Shaping a minibinder for a Lactobacillus Clp protease subunit

The site on this target, the proteolytic subunit of the ATP-dependent Clp protease from Lactobacillus, mixes oily phenylalanines, leucines and methionines with charged lysines and exposed loop backbone. A binder has to cover such a surface while compensating the polar groups that it takes out of water.

The target sequence is: MKKIAIKGPIIDDQTGEFMTMFGADSYAYPSKLAKDLKDAGGDDVVLEINSPGGYTSSGAEMYTALKEYSGKIEAHIVGEADSAGSFVAMSADKVLMSPMAMMMIHRASGGNQGTSTDMQSTAQALDELDQNIVNAYVAKTGKSKEDIYQLMQKTTWMNAETAVKNGFADGLMEFDDTRSDQVQEPAFVNAAIPIPHLKDDMIEKLKAFIESQKTNDVDKPTQENTNKKITKTELVNHKLGLLFGGK

The starting binder, 71 residues folded into three helices, is: MSKDEQIQRIAEKMESFYDSLEESGGKLNDELMEQAREILRELMEAFAKYNQNPSDLDDLLELFVEMLTDF

Modelled complex:
């Protein structure tokens, strides 16, 4: 049985792939899950979940990939499954929770800028997203849509026993007395990790940089390096001062 | 290590990395990739320790991307 981790905030593929490339592996994203499912090759899978949630669209893509997977999926909530983390867990054939684990469900949220018409359209989109999320919980729990919506409206936290009683989990995890060889996972802390958001211009810079790594292209600026270095040093020191210079 | 000493060390690593990346023509070899990973790890550790505003995470990542892309 293959183990697949869904740990940390759920983010977009571009940001997630960048963070992983540079050793920041505390995020979950759809392309990472898709690769892990492909590597599992249709074998039965244990999902180890410890996620505060994140982007609903990324969570929806992950839910879809898990529902389309040919093998059996057993979700183990080992820390928390909150927001998008909880509805991703609902895609599994069986959901078990550690006795120390928590689950939270709530309504979709978002924002926009623009005209009053744009704001009304955004509100309508959030209502539609809520209905998609409601349907995922209904499919797992068998509760009515209205009951699920009311639980989401209140921002409902459940310990493992409450989640089982309400049909969000199928049971508690049982721990084996005998040890076997197993892959060591990075330790996670309970502290919330902020969700990164890379702006479009930063994504464009990253794409250009990644493309430049695929060739031996010697495309250098014609300007002299000394002037560029002095400006870069000033920028680094300025930005480090902004990030860390408050007293 | 004091806050100022930790931030100064990060700044020195970023400047050294920038020089080495420029010498390589903007190409990340294995050594430069490991240096970049270490810099990001240290930035994230300093951010967690001295965090005053969670929204500054995006600015930290922007700084790191700019180190790589030589804008």
């Amino acid at each position: 049985m293959k183990k697949i981790a869904i740990k940390g905030p759920i983010i977009d593929d571009q940001t997630g792939e960048f963070m992983t490339m540079f050793g920041a592996d505390s995020y979950a994203y759809p392309s990472k899950l898709a690769k892990d499912l492909k590597d599992a090759g249709g074998d039965d899978v244990v999902l180890e979940i410890n996620s505060p949630g994140g982007y609903t669209s990324s969570g929806a893509e992950m839910y879809t990939a898990l529902k389309e997977y040919s093998g059996k999926i057993e979700a183990h909530i080992v820390g928390e499954a909150d927001s998008a983390g909880s509805f991703v867990a609902m895609s599994a054939d069986k959901v078990l929770m550690s006795p120390m684990a928590m689950m939270m469900i709530h309504r979709a949220s978002g924002g926009n800028q623009g005209t009053s018409t744009d704001m009304q359209s955004t509100a309508q989109a959030l209502d539609e997203l809520d209905q998609n999320i409601v349907n995922a919980y209904v499919a797992k729990t068998g509760k009515s849509k209205e009951d699920i919506y009311q639980l989401m409206q209140k921002t409902t936290w459940m310990n493992a026993e409450t989640a089982v009683k309400n049909g969000f989990a199928d049971g508690l995890m049982e721990f084996d007395d005998t040890r076997s060889d197993q892959v060591q996972e990075p330790a996670f802390v309970n502290a919330a990790i902020p969700i990164p958001h890379l702006k479009d211009d930063m994504i464009e810079k990253l794409k250009a940089f990644i493309e430049s790594q695929k060739t031996n292209d010697v495309d250098k600026p014609t300007q002299e390096n000394t002037n560029k270095k002095i400006t870069k040093t000033e920028l680094v020191n300025h930005k480090l001062g902004l990030l860390f210079g408050g007293k | 290590m004091s806050k100022d000493e930790q931030i100064q060390r990060i700044a020195e690593k970023m400047e050294s990395f920038y020089d080495s990346l420029e010498e390589s023509g903007g190409k990340l070899n294995d050594e430069l990739m490991e240096q970049a990973r270490e810099i990001l790890r240290e930035l994230m550790e300093a951010f967690a320790k001295y965090n005053q505003n969670p929204s500054d995470l995006d600015d930290l990542l922007e700084l790191f991307v700019e180190m790589l892309t030589d804008f």

Every structure and binding outcome here is computed, and none is measured. Each step substitutes binder residues in the parent sequence, meaning the best design so far. Target residues are labelled as such, and all others belong to the binder.

1. In p.Ala11Ile + p.Phe64Gly, Ala11 of helix 1 starts out grazing target Asn237 and Leu240, while Phe64 of helix 3 lies against target Phe18 and Phe22. Predicted affinity falls sharply, and the parent sequence stays. The variant cannot be placed reliably. Losing an aromatic ring to helix-weakening glycine is a likely cause, though crowding by Ile11 may contribute.

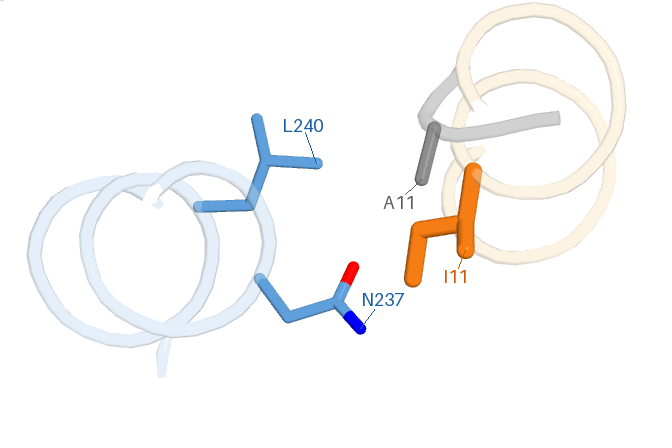
The p.Ala11Ile site beside target Asn237 and Leu240, with the old side chain gray, the new one orange and target residues blue. In every panel, a dashed line is a polar contact in that particular model; a bond that most other predictions lack is treated as absent in the text.

2. The substitution p.Gln52Val alters a loop residue with no consistent target partner. It is predicted to be harmless but brings no gain, and is not kept. Val52 reaches target Phe244 while Leu28 leaves target Phe22, so the two changes may cancel.

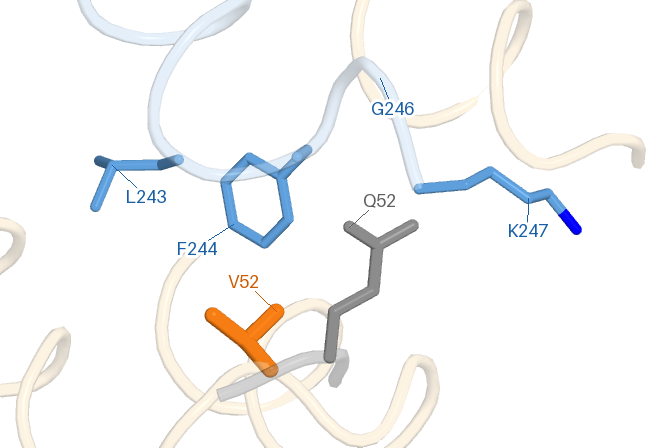
The p.Gln52Val site with target Leu243, Phe244, Gly246 and Lys247.

3. Next comes p.Phe47Tyr + p.Val65Ile + p.Glu66Asn. Phe47 in helix 2 touches target Phe244. In helix 3, Val65 meets target Phe18, Met202 and Leu206, and Glu66 forms a salt bridge with target Lys239. Computed binding holds about level, and the parent sequence stands. The binder shifts: Tyr47 meets target Pro194 and Pro196, Ile65 keeps the same partners, and Asn66 hydrogen-bonds to target Lys205. These new contacts may offset losses at Lys3 and Ile7.

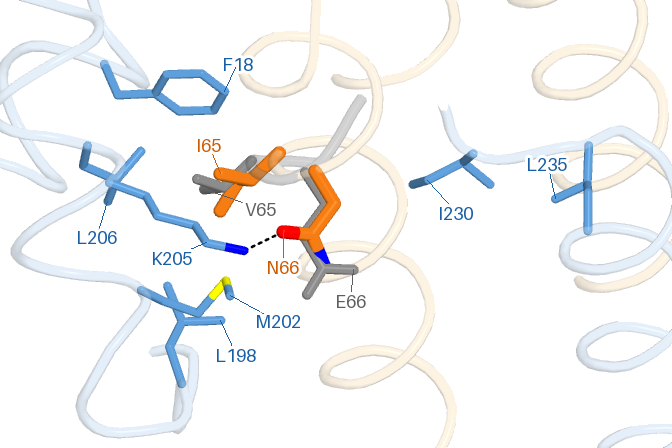
A view of p.Val65Ile + p.Glu66Asn among target Phe18, Met202, Lys205 and Leu206.

4. Before p.Pro54Val + p.Leu61Lys + p.Phe71Val, Leu61 of helix 3 nestles among target Met19, Pro196 and Leu198. Pro54 only brushes target Pro194, as terminal Phe71 does target Lys205, Lys232 and Leu235. Computed binding goes far down, and the set is dropped. No dependable complex emerges. Burying a lysine in an oily pocket is the most plausible cost.

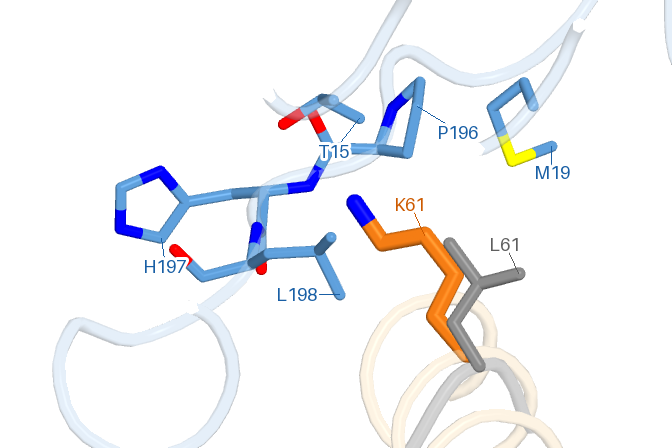
The substitution p.Leu61Lys, laid onto the parent's pose near target Met19, Pro196 and Leu198.

5. This step makes p.Arg37Lys + p.Leu40Met + p.Asp59Phe. In helix 2, Arg37 and Leu40 both touch target Phe22, and Arg37 hydrogen-bonds to the backbone of target Met21. Asp59 in helix 3 skims target Leu243. Predicted affinity increases, and all three enter the parent sequence. Lys37 retains target Phe22 without the hydrogen bond, Met40 adds target Phe18, and Phe59 still only skims its neighbour. Flexible methionine may fit the aromatic pair better, but its share cannot be separated.

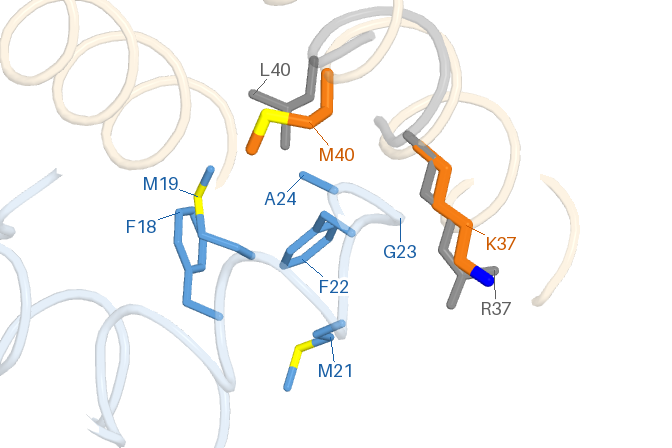
A view of p.Arg37Lys + p.Leu40Met with target Phe18, Met21 and Phe22.

6. The pair p.Tyr18Phe + p.Leu68Asn changes Tyr18, which rests on target Lys232 and Val236 from helix 1, and Leu68, which meets target Phe22 and Phe209 from helix 3. It is predicted to be very harmful and is discarded. The binder's placement becomes uncertain. Polar asparagine probably suits the aromatic patch poorly, although the lost tyrosine hydroxyl could also matter.

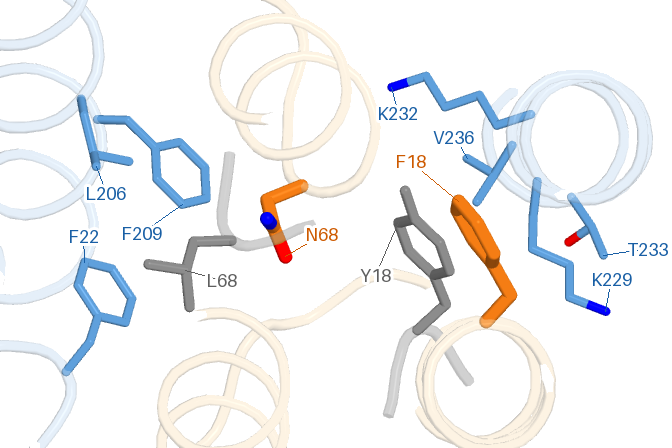
The sites of p.Tyr18Phe + p.Leu68Asn with target Phe22, Phe209, Lys232 and Val236.

7. With p.Leu28Asp, the residue replaced is a loop leucine that contacts target Phe22 and Phe209 and hydrogen-bonds through its backbone to target Gln213. Predicted affinity decreases steeply, so leucine stays. Asp28 finds no lasting partner, and neighbouring Lys27 loses its hydrogen bonds to the target. The leucine appears to anchor this loop in a way that a small, charged side chain cannot.

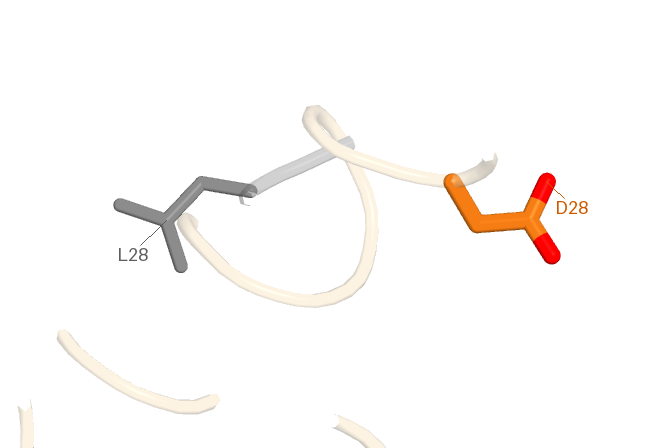
The p.Leu28Asp site, with the parent binder laid onto the new pose.

8. In helix 2, p.Met33Phe replaces a methionine lying against target Phe22. Computed binding goes down, and the parent sequence is retained. Phe33 touches both target Met21 and Phe22, so the contacts alone do not explain the loss. A rigid ring may simply fit less comfortably here.

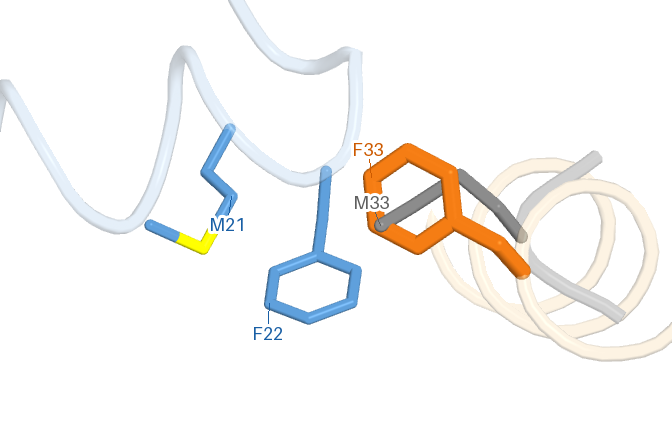
The p.Met33Phe site beside target Met21 and Phe22.

9. The set p.Met14Trp + p.Lys27Tyr + p.Leu57Trp spans the binder. Met14 in helix 1 touches target Val236, loop residue Lys27 hydrogen-bonds to the backbone of target Ser212 and Thr215, and Leu57 in helix 3 covers target Pro194 and Pro196. Predicted affinity falls a long way, and none is kept. Trp14 adds target Lys239 and Leu240, but Tyr27 loses the hydrogen bonds and Trp57 holds only target Pro196. The looser loop and poorer proline coverage may outweigh the gain.

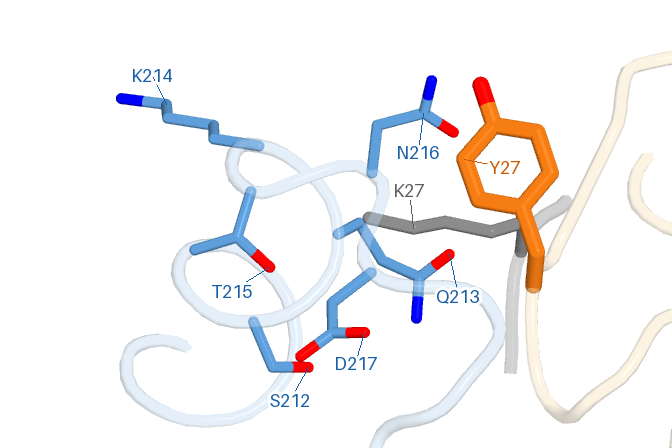
The p.Lys27Tyr site with target Ser212, Gln213, Thr215 and Asn216.

10. In p.Lys3Ser + p.Met33Glu + p.Leu57Trp, the outgoing Lys3 of helix 1 touches target Phe244 and hydrogen-bonds to its backbone. Met33 meets target Phe22, and Leu57 meets target Pro194 and Pro196. The combination is predicted to be severely harmful and is set aside. Without a trustworthy complex, the cause is uncertain, but a carboxylate beside target Phe22 is one suspect.

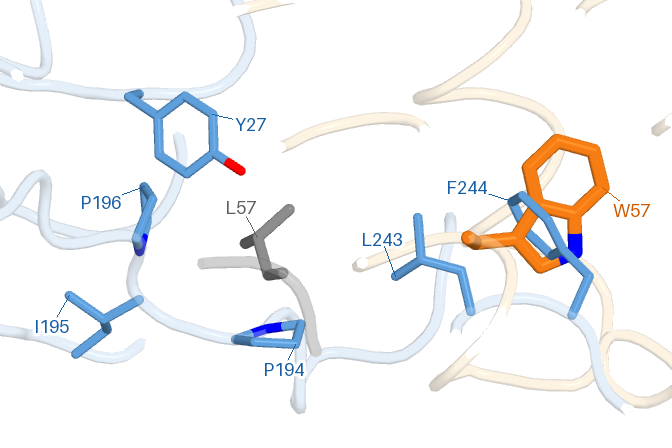
The substitution p.Leu57Trp, laid onto the parent's pose near target Tyr27, Pro194 and Pro196.

11. The step p.Met40Tyr + p.Leu57Val + p.Glu66Asp replaces the methionine on target Phe18 and Phe22, the leucine on target Pro194 and Pro196, and the glutamate paired with target Lys239. Computed binding goes down heavily, leaving the parent sequence in place. No clear binding arrangement is found. Tyrosine may crowd the aromatic pair, while the two shorter side chains may fall short of their partners.

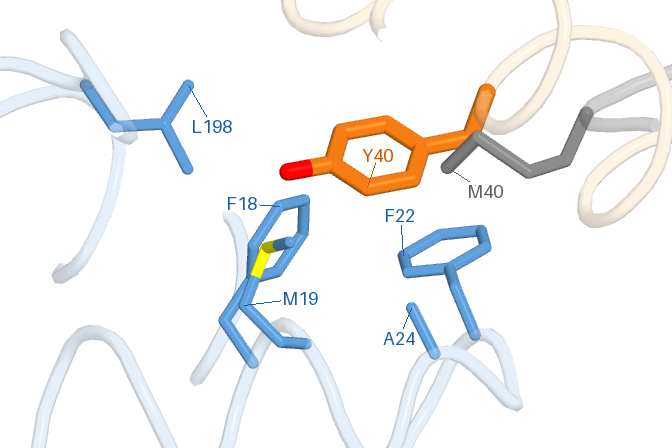
The p.Met40Tyr site among target Phe18, Met19, Phe22 and Ala24.

12. All of p.Leu57Phe + p.Asp58Ser + p.Phe64Trp lies in helix 3. Leu57 contacts target Pro194 and Pro196, Asp58 rests on target His197 and hydrogen-bonds to its backbone, and Phe64 spans target Phe18 and Phe22. Predicted affinity decreases, and the set is not adopted. Phe57 keeps both prolines, Ser58 keeps only the hydrogen bond, and Trp64 loses target Phe22, which suggests that the cost lies at position 58 or 64.

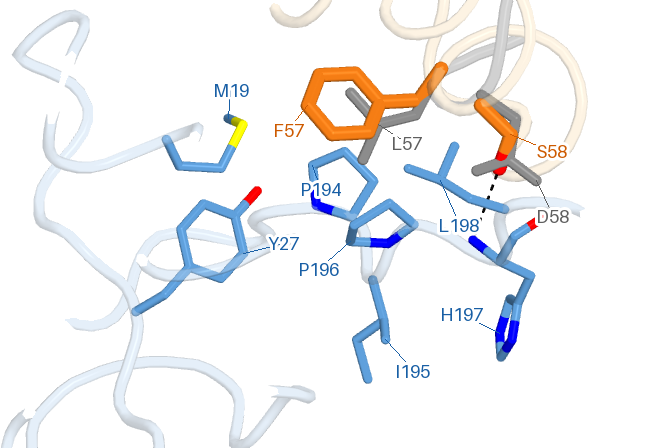
A view of p.Leu57Phe + p.Asp58Ser with target Pro194, Pro196 and His197.

13. Before p.Lys3Asp + p.Ala46Arg + p.Leu63Ala, Lys3 and helix 2 residue Ala46 both adjoin target Phe244, while Leu63 of helix 3 leans on target Lys239 and Leu240. Predicted affinity falls greatly, and the parent sequence continues. The variant has no credible docked position. Charge reversal, added bulk and lost hydrophobic contact could each disturb the fit to this target helix.

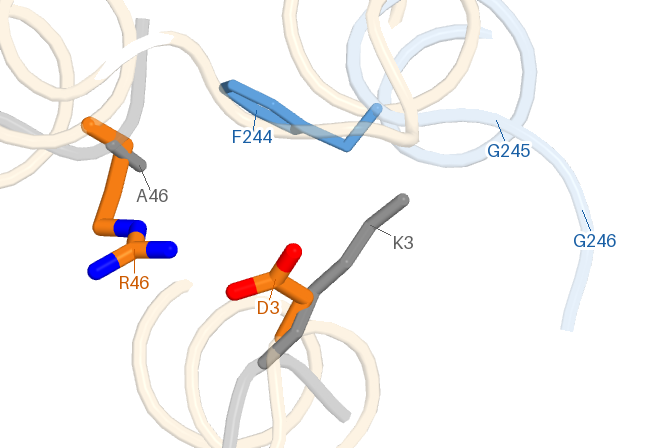
The substitutions p.Lys3Asp + p.Ala46Arg, laid onto the parent's pose near target Phe244, Gly245 and Gly246.

14. The substitution p.Ala36Gly removes a helix 2 methyl group that touches target Phe22. Computed binding goes up, and Gly36 joins the parent sequence. Glycine only grazes that ring, Met33 moves from target Phe22 to Met21, Leu28 adds contact with target Gln213, and Tyr50 reaches target Phe244. Glycine usually costs helix stability, but here the extra room may let the interface settle.

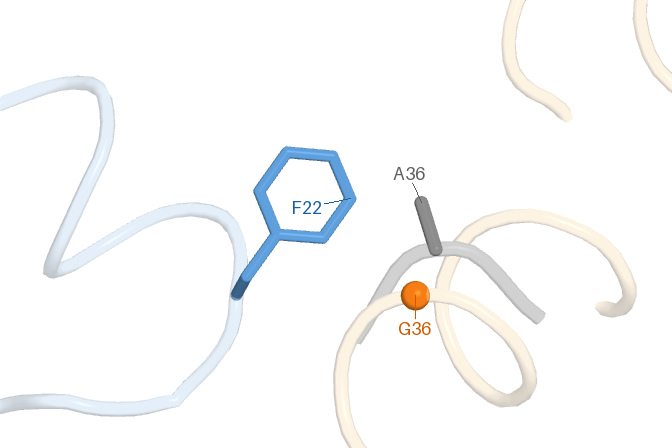
The p.Ala36Gly site beside target Phe22.

15. In p.Met33Leu + p.Leu57Phe, the outgoing Met33 now touches target Met21, and Leu57 touches target Pro194. Predicted affinity rises, and both substitutions are carried forward. Leu33 spans target Met21 and Phe22, while Phe57 covers target Pro194 and Pro196. Aromatic rings often stack well on proline, and leucine may fit position 33 more easily than phenylalanine does in step 8. Either change, or both, could be responsible.

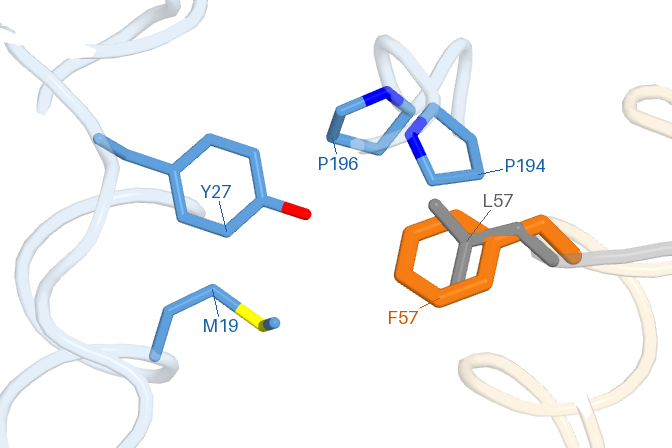
The p.Leu57Phe site with target Met19, Tyr27, Pro194 and Pro196.

16. The pair p.Tyr18Ala + p.Phe64Ala replaces Tyr18, now alongside target Lys229 and Lys232, and Phe64, against target Phe18 and Phe22. Computed binding goes sharply down, so both rings are retained. The complex can no longer be modelled with confidence. Alanine probably leaves a gap at one or both sites.

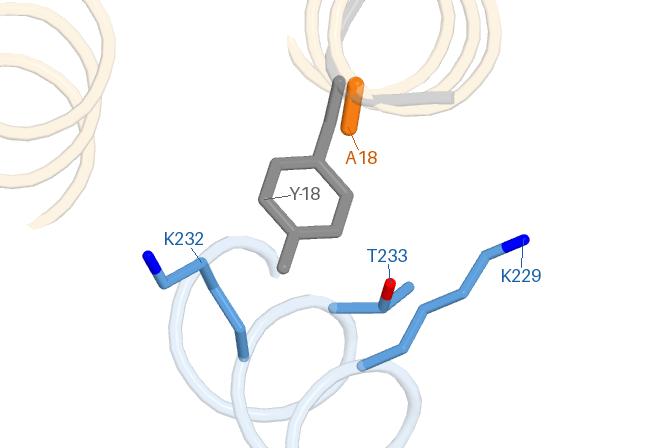
The substitution p.Tyr18Ala, laid onto the parent's pose near target Lys229, Lys232 and Thr233.

17. In p.Arg41Trp + p.Asp58Asn, Arg41 of helix 2 has no regular target contact, while Asp58 touches target His197 and hydrogen-bonds to its backbone. The pair is predicted to be harmful and is left out. Trp41 gains no partner and Asn58 keeps the aspartate's contacts, so nothing local explains the result. Contacts lost farther away, at Lys3 and Met14, may play a part.

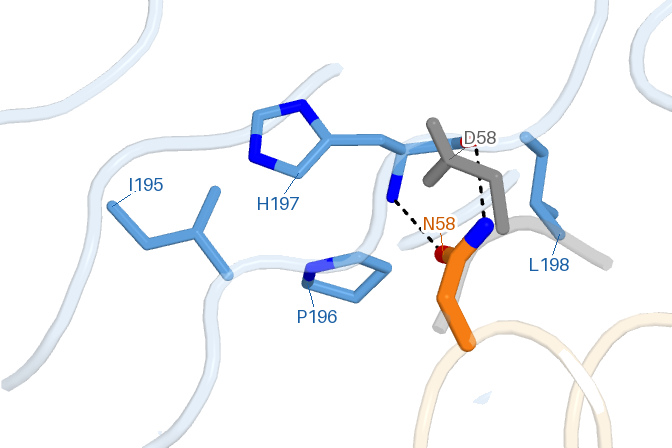
The p.Asp58Asn site with target Pro196, His197 and Leu198.

The best design is the one from step 15, carrying p.Met33Leu + p.Ala36Gly + p.Arg37Lys + p.Leu40Met + p.Leu57Phe + p.Asp59Phe. Its predicted affinity is far above that of the starting binder, and its interface is modelled with confidence.

Its sequence is: MSKDEQIQRIAEKMESFYDSLEESGGKLNDELLEQGKEIMRELMEAFAKYNQNPSDFDFLLELFVEMLTDF

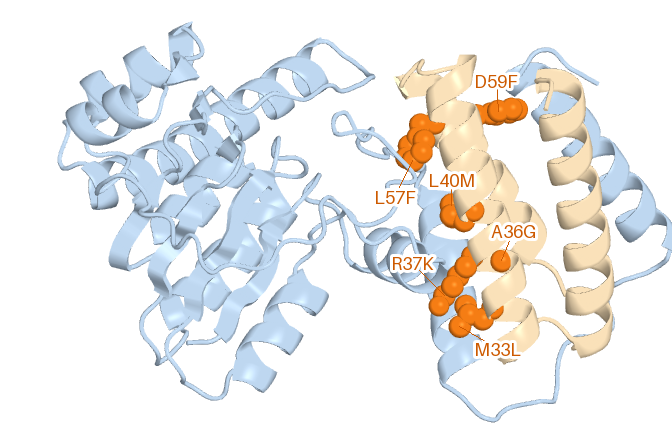
The final complex, with the target pale blue, the binder pale orange and side chains that differ from the start as orange spheres.

Against this target, the predictions favor a close hydrophobic fit around target Phe18, Phe22 and Phe209, supplied by Leu28, Leu33, Met40, Phe64 and Leu68. The evidence is most direct for leucine over aspartate at 28 and glycine over alanine at 36, since most other positions change only in groups. The favored design also covers the target's proline loop with Phe57 and Leu61, and lines the helix running through target Val236 to Phe244 with nonpolar Ile7, Met14, Ala46, Phe47, Phe59 and Leu63.

At the rim, it keeps Lys3, Lys27 and Asp58 for hydrogen bonds to target backbone, with Tyr18 and acidic Asp19, Glu66 and Asp70 facing target lysines. The predictions disfavor charged or polar groups in the oily patches, phenylalanine at 33, and combinations that shrink Phe64. Every variant with an added tryptophan also fares worse, so matching side-chain size to the available space looks more promising than adding bulk.